# Fitting a nanobody to the helical face of ribonuclease VapC

This site on ribonuclease VapC, from a Terrabacteria group bacterium, poses a mixed chemical problem. Leucine, valine and phenylalanine side chains lie close to arginines, a histidine and a glutamate, so a binder has to cover greasy surface without stranding the polar groups beside it. All structures and binding outcomes here are computed, not measured.

Target sequence: MALTVLDAGVLIAVLNGRDVHHIAARRALSSEVGAGQELVLPASVYAEILVEPHQRGATAVRQVDAFVAALPARVEAIDTMTAQTAARIRARHRTLRLPDAFVIATAHVLDADHVLTTDRRWPRALGVAVRVVVVG

Starting nanobody: QVQLVESGGGLVQPGGSLRLSCAASRSISGIIGTGWYRQAPGKERESVASHSILGSPEYADSVKGRFTISRDNAKNTVYLQMNSLKPEDTAVYYCTTELLLEEPPSWGQGTQVTVSS

Modelled complex:
Amino acid sequence: MALTVLDAGVLIAVLNGRDVHHIAARRALSSEVGAGQELVLPASVYAEILVEPHQRGATAVRQVDAFVAALPARVEAIDTMTAQTAARIRARHRTLRLPDAFVIATAHVLDADHVLTTDRRWPRALGVAVRVVVVG
Amino acid sequence: QVQLVESGGGLVQPGGSLRLSCAASRSISGIIGTGWYRQAPGKERESVASHSILGSPEYADSVKGRFTISRDNAKNTVYLQMNSLKPEDTAVYYCTTELLLEEPPSWGQGTQVTVSS
Repeated sequence: MALTVLDAGVLIAVLNGRDVHHIAARRALSSEVGAGQELVLPASVYAEILVEPHQRGATAVRQVDAFVAALPARVEAIDTMTAQTAARIRARHRTLRLPDAFVIATAHVLDADHVLTTDRRWPRALGVAVRVVVVG
Repeated sequence: QVQLVESGGGLVQPGGSLRLSCAASRSISGIIGTGWYRQAPGKERESVASHSILGSPEYADSVKGRFTISRDNAKNTVYLQMNSLKPEDTAVYYCTTELLLEEPPSWGQGTQVTVSS
């Protein structure tokens, strides 16, 4: 099964032309799709990308939903097993924020090929392959 | 293949207003951004306004406060409201969309805006 789990920063960068990672994130995401990967949004990531749209109104929310629906993508629920896994990861990696731990835990539970992120500061040894989108 | 059709241009006096429309040939659910460009005779095409799904719209300095980009997904249409028009706004106006997984959109014929003093 060919799965790539997405960090919120990747999608925010794709959806915002002023983001410093915009071009690089577009290339990275397009490359994952071109390689036959199914994209996975943990439910926490889906929530993160919808915060600003909800501040603007229903039309903005529908635009984000339409974008996600156009991808070979799914939103993955965070069940008890994923939450327990995220807690374990966060406990072992104290600098990792809990939302990021949910992303990594989702990749573990699904046995995903890798996680795609814009954050260079994630700790090493997370037990899952991480690809970092780099500007330039 | 998406086709974009601009309309709403015309001849207007300085200080007047126009609303440009941009209709897509089919429903576009994978749009990550929209924009308006213009090209005056003998000049290069320049960005006028753009709006990504996230964040605030951006405008060229020459049109800030006078132009407003907007979008109506139900009508599959992008708009450019142009107020306080000046002779230097005279140009052919083009819309575009940014897509992730499809080829870059083709430029349409554009719509002529002429502001006569």

Numbering runs sequentially along each chain, with no antibody scheme. Mutations are always in the binder, and each mutant is built on and compared with the reference, meaning the best design so far.

## CDR1 and the tip of CDR2

Our model estimates that I31H leaves binding about the same. Neither isoleucine nor histidine at this CDR1 position makes steady contact with the target. Binder Leu100 gains a backbone hydrogen bond to target Ser30, to no evident benefit, and the reference stays.

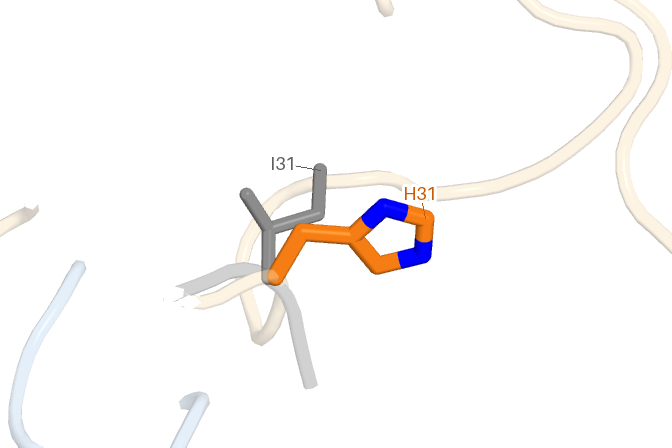
I31H, with no target residue near enough to draw; close-ups show the old side chain in gray, the new one in orange and target residues in blue. In every panel, a dashed line is a polar contact in that particular model; some don't hold up in repeat predictions, and the text doesn't count them.

Predicted affinity after L54Q is sharply reduced. Binder Leu54, in CDR2, sits against target Ile12, Leu15 and Pro53 and shares a backbone hydrogen bond with that leucine. Glutamine yields no reliable pose, probably because its polar amide is a poor match for these nonpolar neighbors.

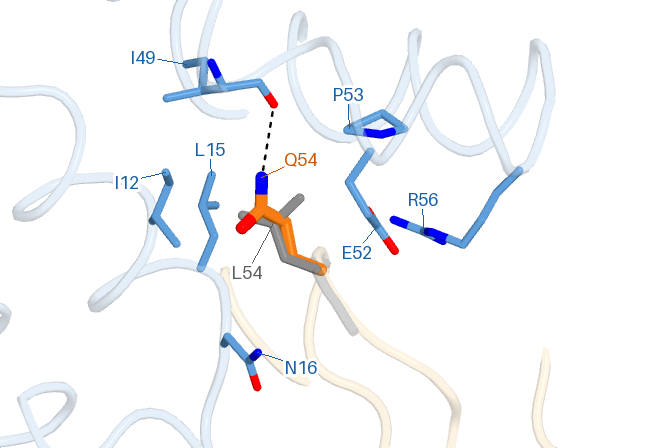
L54Q near target Ile12, Leu15 and Pro53.

L54E + L99F leaves the nanobody a much weaker binder in the prediction, again without a trustworthy pose. Binder Leu99, in CDR3, had only a backbone hydrogen bond to target Arg26. A carboxylate in Leu54's greasy pocket is the likelier problem, although the pair does not separate the effects.

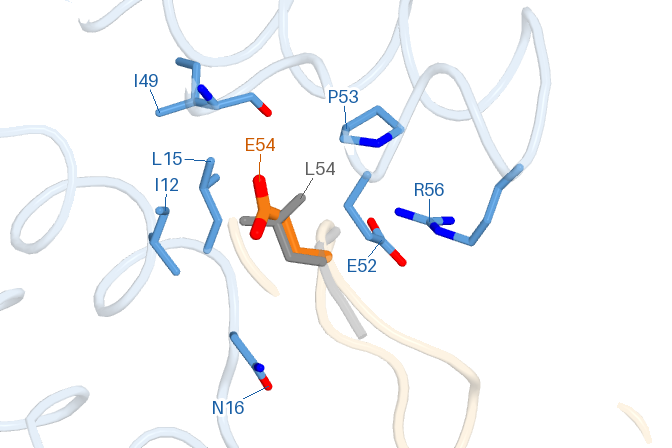
L54E near target Ile12, Leu15 and Pro53.

The model estimates that I31L makes little difference to binding. Leucine has no steady target contact either, and although neighboring Ile32 loses its packing on target Leu15, that appears tolerable. The starting design remains the reference.

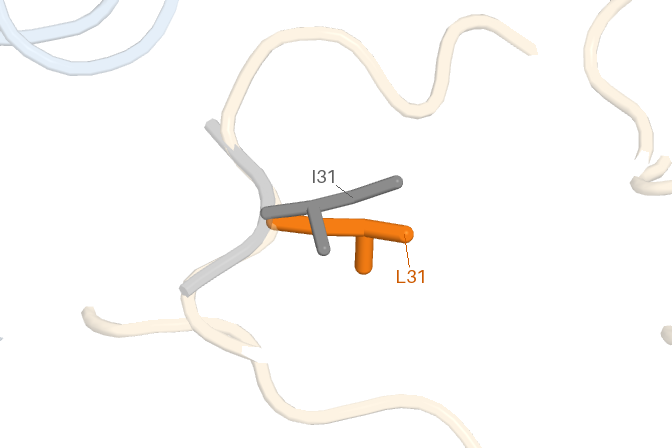
L31 replacing isoleucine in I31L, with no target residue in drawing range.

## The surface around target Phe67

Predicted affinity after I53V + L99W is improved, and this mutant becomes the reference. In CDR2, Val53 keeps isoleucine's packing on target Leu15, Gln63 and Val64 and its backbone hydrogen bonds to Leu15 and Arg56, but gives up Phe67. Binder Trp99 simply retains the backbone bond to target Arg26. The contacts do not explain the gain, and neither mutation can claim it alone.

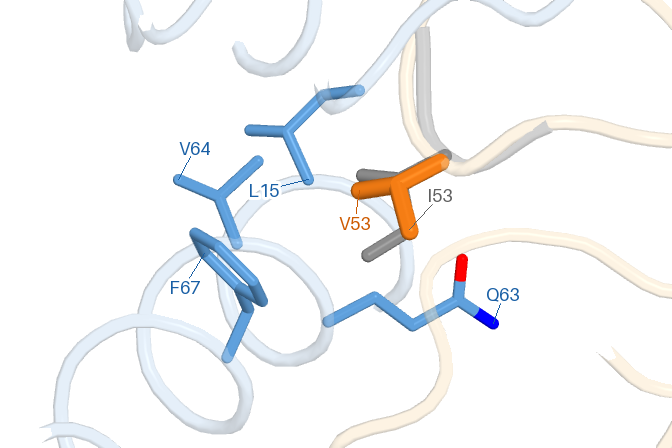
I53V beside target Leu15, Gln63, Val64 and Phe67.

G30L + P104E makes the nanobody a stronger predicted binder, and both mutations carry forward. Binder Gly30 only grazed target Ala66, Phe67 and Ala70, whereas Leu30 rests against Phe67, Ala70 and Leu71, plausibly burying more hydrophobic surface.

Position 104 has no steady contact before or after, but CDR3's contacts shift. The backbone bond to target Arg26 passes from Trp99 to Leu100, and Glu103 forms a salt bridge with that arginine. Meanwhile, binder Ile32 lets go of target Leu15. Either mutation could be contributing.

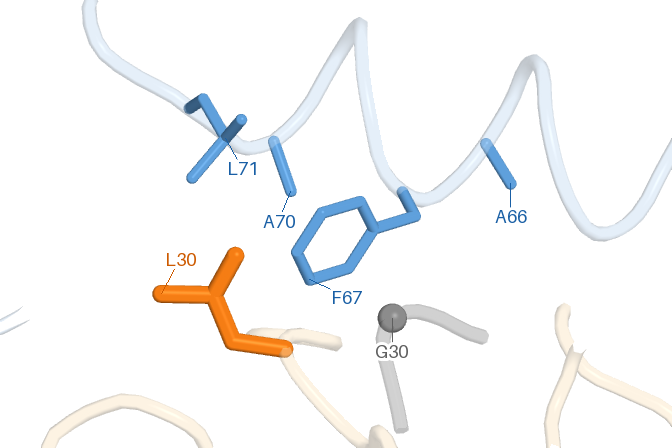
G30L beside target Ala66, Phe67, Ala70 and Leu71.

Our model estimates that S29G + L101V diminishes binding, so the reference stands. Binder Ser29 only brushes target Ala66 and Ala70, leaving glycine little contact to lose. In CDR3, Leu101 lies against target Ser30 and Val33, while valine scarcely reaches Ser30. The shorter side chain may be the cost, though glycine could also loosen CDR1.

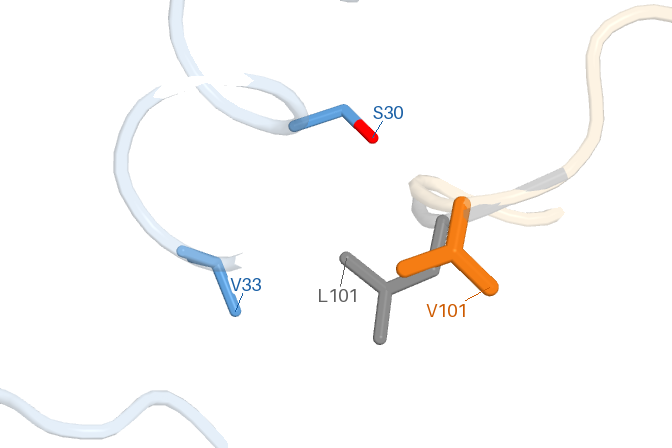
L101V beside target Ser30 and Val33.

Computed affinity after L30P + G55S is greatly reduced. Binder Pro30 keeps target Phe67 and Ala70 but misses Leu71. In CDR2, Gly55 made backbone hydrogen bonds to target Glu52 and Arg56, and serine manages only glancing contact. Both mutations remove interactions, and a new contact between binder Leu54 and target Val64 does not compensate.

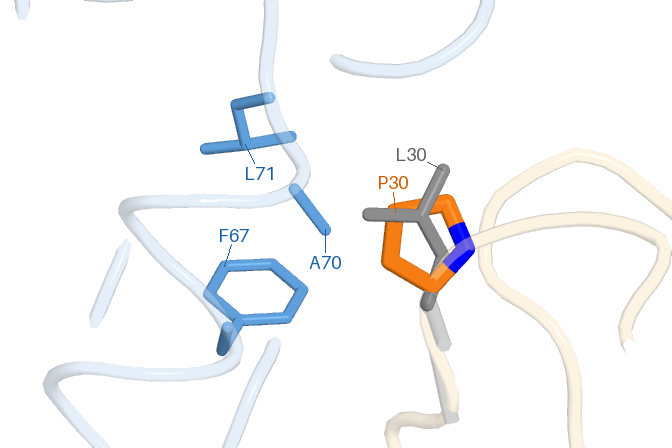
L30P beside target Phe67, Ala70 and Leu71.

## The polar rim and neighboring loop positions

E98S leaves the nanobody a weaker binder by prediction. Glu98, in CDR3, hydrogen-bonds to target His22 and lies against both His22 and Arg26, while serine holds neither. Binder Glu103 also trades its Arg26 salt bridge for a backbone bond, and Ile32 loses target Val14. Glutamate's reach and charge seem to help organize this basic patch, so Glu98 stays.

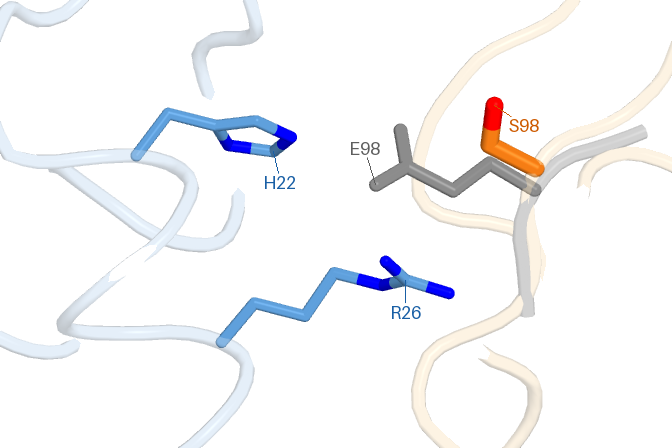
E98S beside target His22 and Arg26.

The model estimates that L54R + L100V severely diminishes binding, and it cannot place the nanobody with confidence. Arginine brings a long, charged side chain to the Leu54 pocket. Valine shortens Leu100, which packed on target Arg26, Leu29 and Phe67. The glutamine mutant suggests that position 54 could account for the drop, but valine is not tested alone.

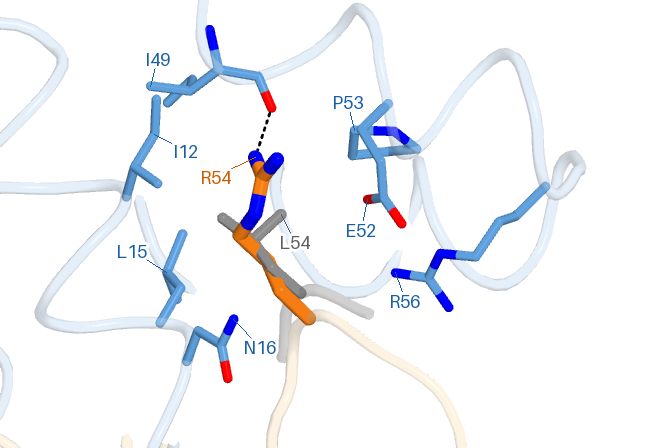
L54R near target Ile12, Leu15 and Pro53.

Predicted affinity after I31V is improved, making this the new reference. Like isoleucine, valine has no steady target contact, so the interface offers no explanation. An effect on CDR1's shape is possible, but it would have to be specific, since histidine and leucine made little difference on the starting design.

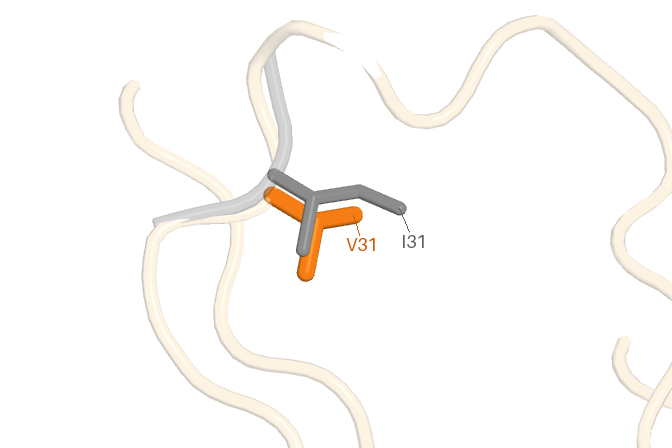
I31V, with no target residue close enough to show.

G55D leaves the nanobody a weaker predicted binder and is not kept. Aspartate gains a salt bridge to target Arg18 and packs on Asn16. It keeps glycine's backbone bond to target Arg56 but loses the one to Glu52. Serine lost that bond too, suggesting that this turn fits best without a side chain. Aspartate may also be repelled by target Glu52.

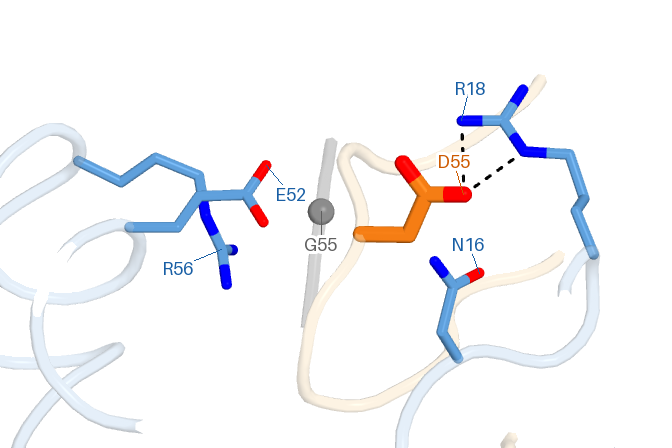
G55D among target Asn16, Arg18, Glu52 and Arg56.

Our model estimates that S52H + L100Y strongly diminishes binding. In CDR2, Ser52 hydrogen-bonds to the backbone of target Gly17, whereas histidine merely leans on Asn16 and Gly17. Binder Tyr100 keeps target Leu29 and Phe67 and adds Leu71, but loses leucine's backbone bond to Arg26.

Binder Glu98 also leaves target His22 and takes over the Arg26 salt bridge from Glu103. The bulkier residues may be displacing the polar network, though their shares are unknown.

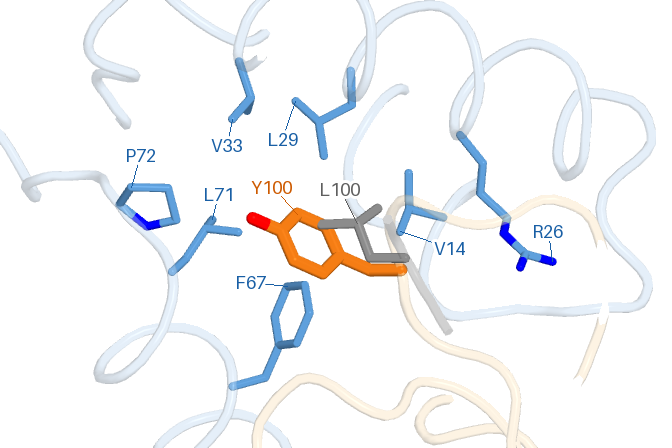
L100Y among target Arg26, Leu29, Phe67 and Leu71.

## The patches around target Val14 and Leu15

Computed affinity after I32T + E98Y is much reduced. Binder Ile32 spans target Val14, His22, Arg26 and Phe67, and the smaller, more polar threonine keeps only Phe67. Binder Tyr98 loses the bond to target His22 and just skims Arg26, while Glu103's salt bridges to Arg26 and Arg27 disappear. This fits the earlier cost of removing Glu98, with lost CDR1 packing probably adding to it.

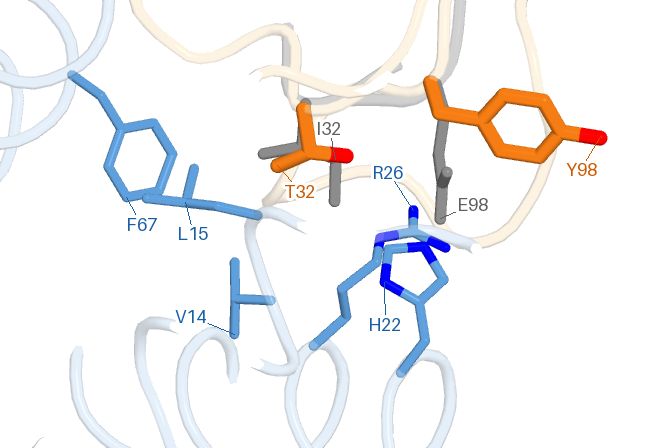
I32T + E98Y near target Val14, His22, Arg26 and Phe67.

L54W leaves the nanobody a far weaker binder in the model. Tryptophan keeps leucine's contacts and also reaches target Asn16, Ile49 and Glu52. More contact is evidently not a better fit, and the indole probably crowds the pocket. Together with the polar replacements, this suggests that position 54 needs both hydrophobicity and modest size.

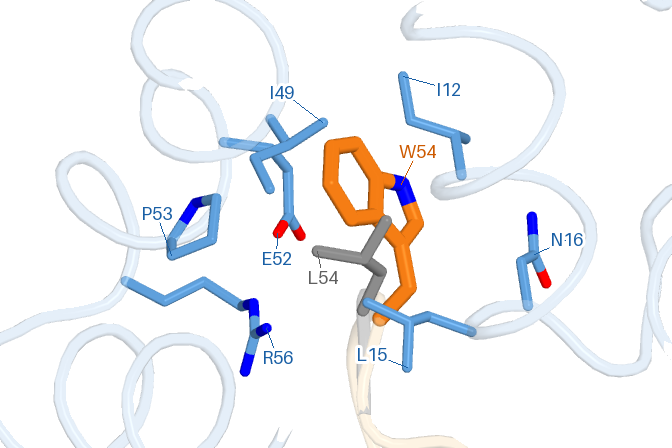
L54W among target Ile12, Leu15, Asn16, Ile49, Glu52 and Pro53.

The model estimates that V53K + L101Y greatly diminishes binding. Binder Lys53 keeps the backbone bonds and target Leu15 but swaps Gln63 and Val64 for Phe67, bringing charge to a largely nonpolar spot near Arg56. Binder Tyr101 covers target Ser30 and Val33 as leucine did. Elsewhere, binder Leu30 loses target Leu71, and Glu103 loses its Arg26 salt bridge. Lysine is the more obvious suspect, but it is not isolated.

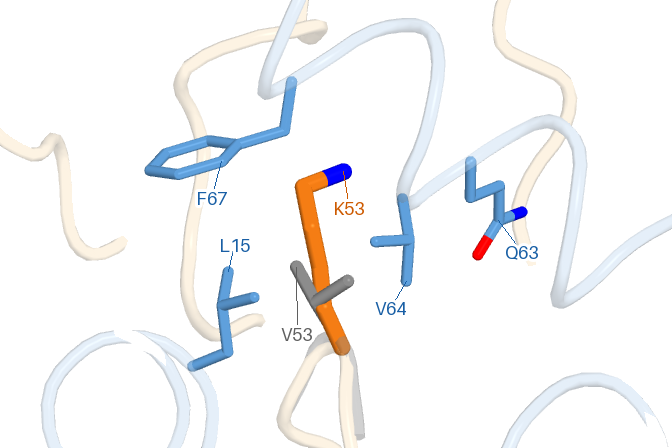
V53K beside target Leu15, Gln63, Val64 and Phe67.

## The whole interface

The best design carries G30L + I31V + I53V + L99W + P104E. It is predicted to bind far better than the starting nanobody, with a confidently modelled interface.

Final sequence: QVQLVESGGGLVQPGGSLRLSCAASRSISLVIGTGWYRQAPGKERESVASHSVLGSPEYADSVKGRFTISRDNAKNTVYLQMNSLKPEDTAVYYCTTEWLLEEEPSWGQGTQVTVSS

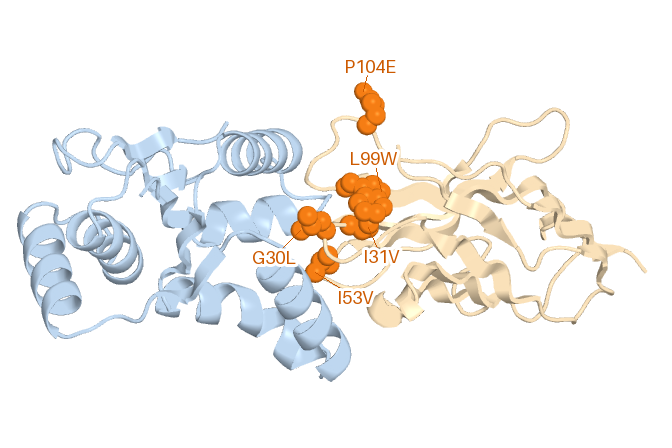
The final complex, with the target in pale blue, the binder in pale orange and side chains that differ from the start as orange spheres.

The predictions favor aliphatic side chains of moderate size on this target's nonpolar surface. Binder Leu54 against target Ile12, Leu15 and Pro53 is the clearest case, with Val53 beside it. Binder Leu30, Ile32 and Leu100 gather around target Phe67, and Leu101 reaches Val33, although the evidence for these comes from paired mutations. Valine is favored at binder position 31 for reasons the contacts do not reveal.

At the rim, the predictions favor small residues in CDR2, with Ser52 and Gly55 preserving hydrogen bonds, and acidic partners for the target's basic groups. Binder Glu98 meets target His22, Glu103 meets Arg26 and Arg27, and the unmutated Glu58 meets Arg18. They argue against polar, charged or oversized side chains at binder position 54, against replacing Glu98, and against trading Gly55's backbone fit for a new salt bridge.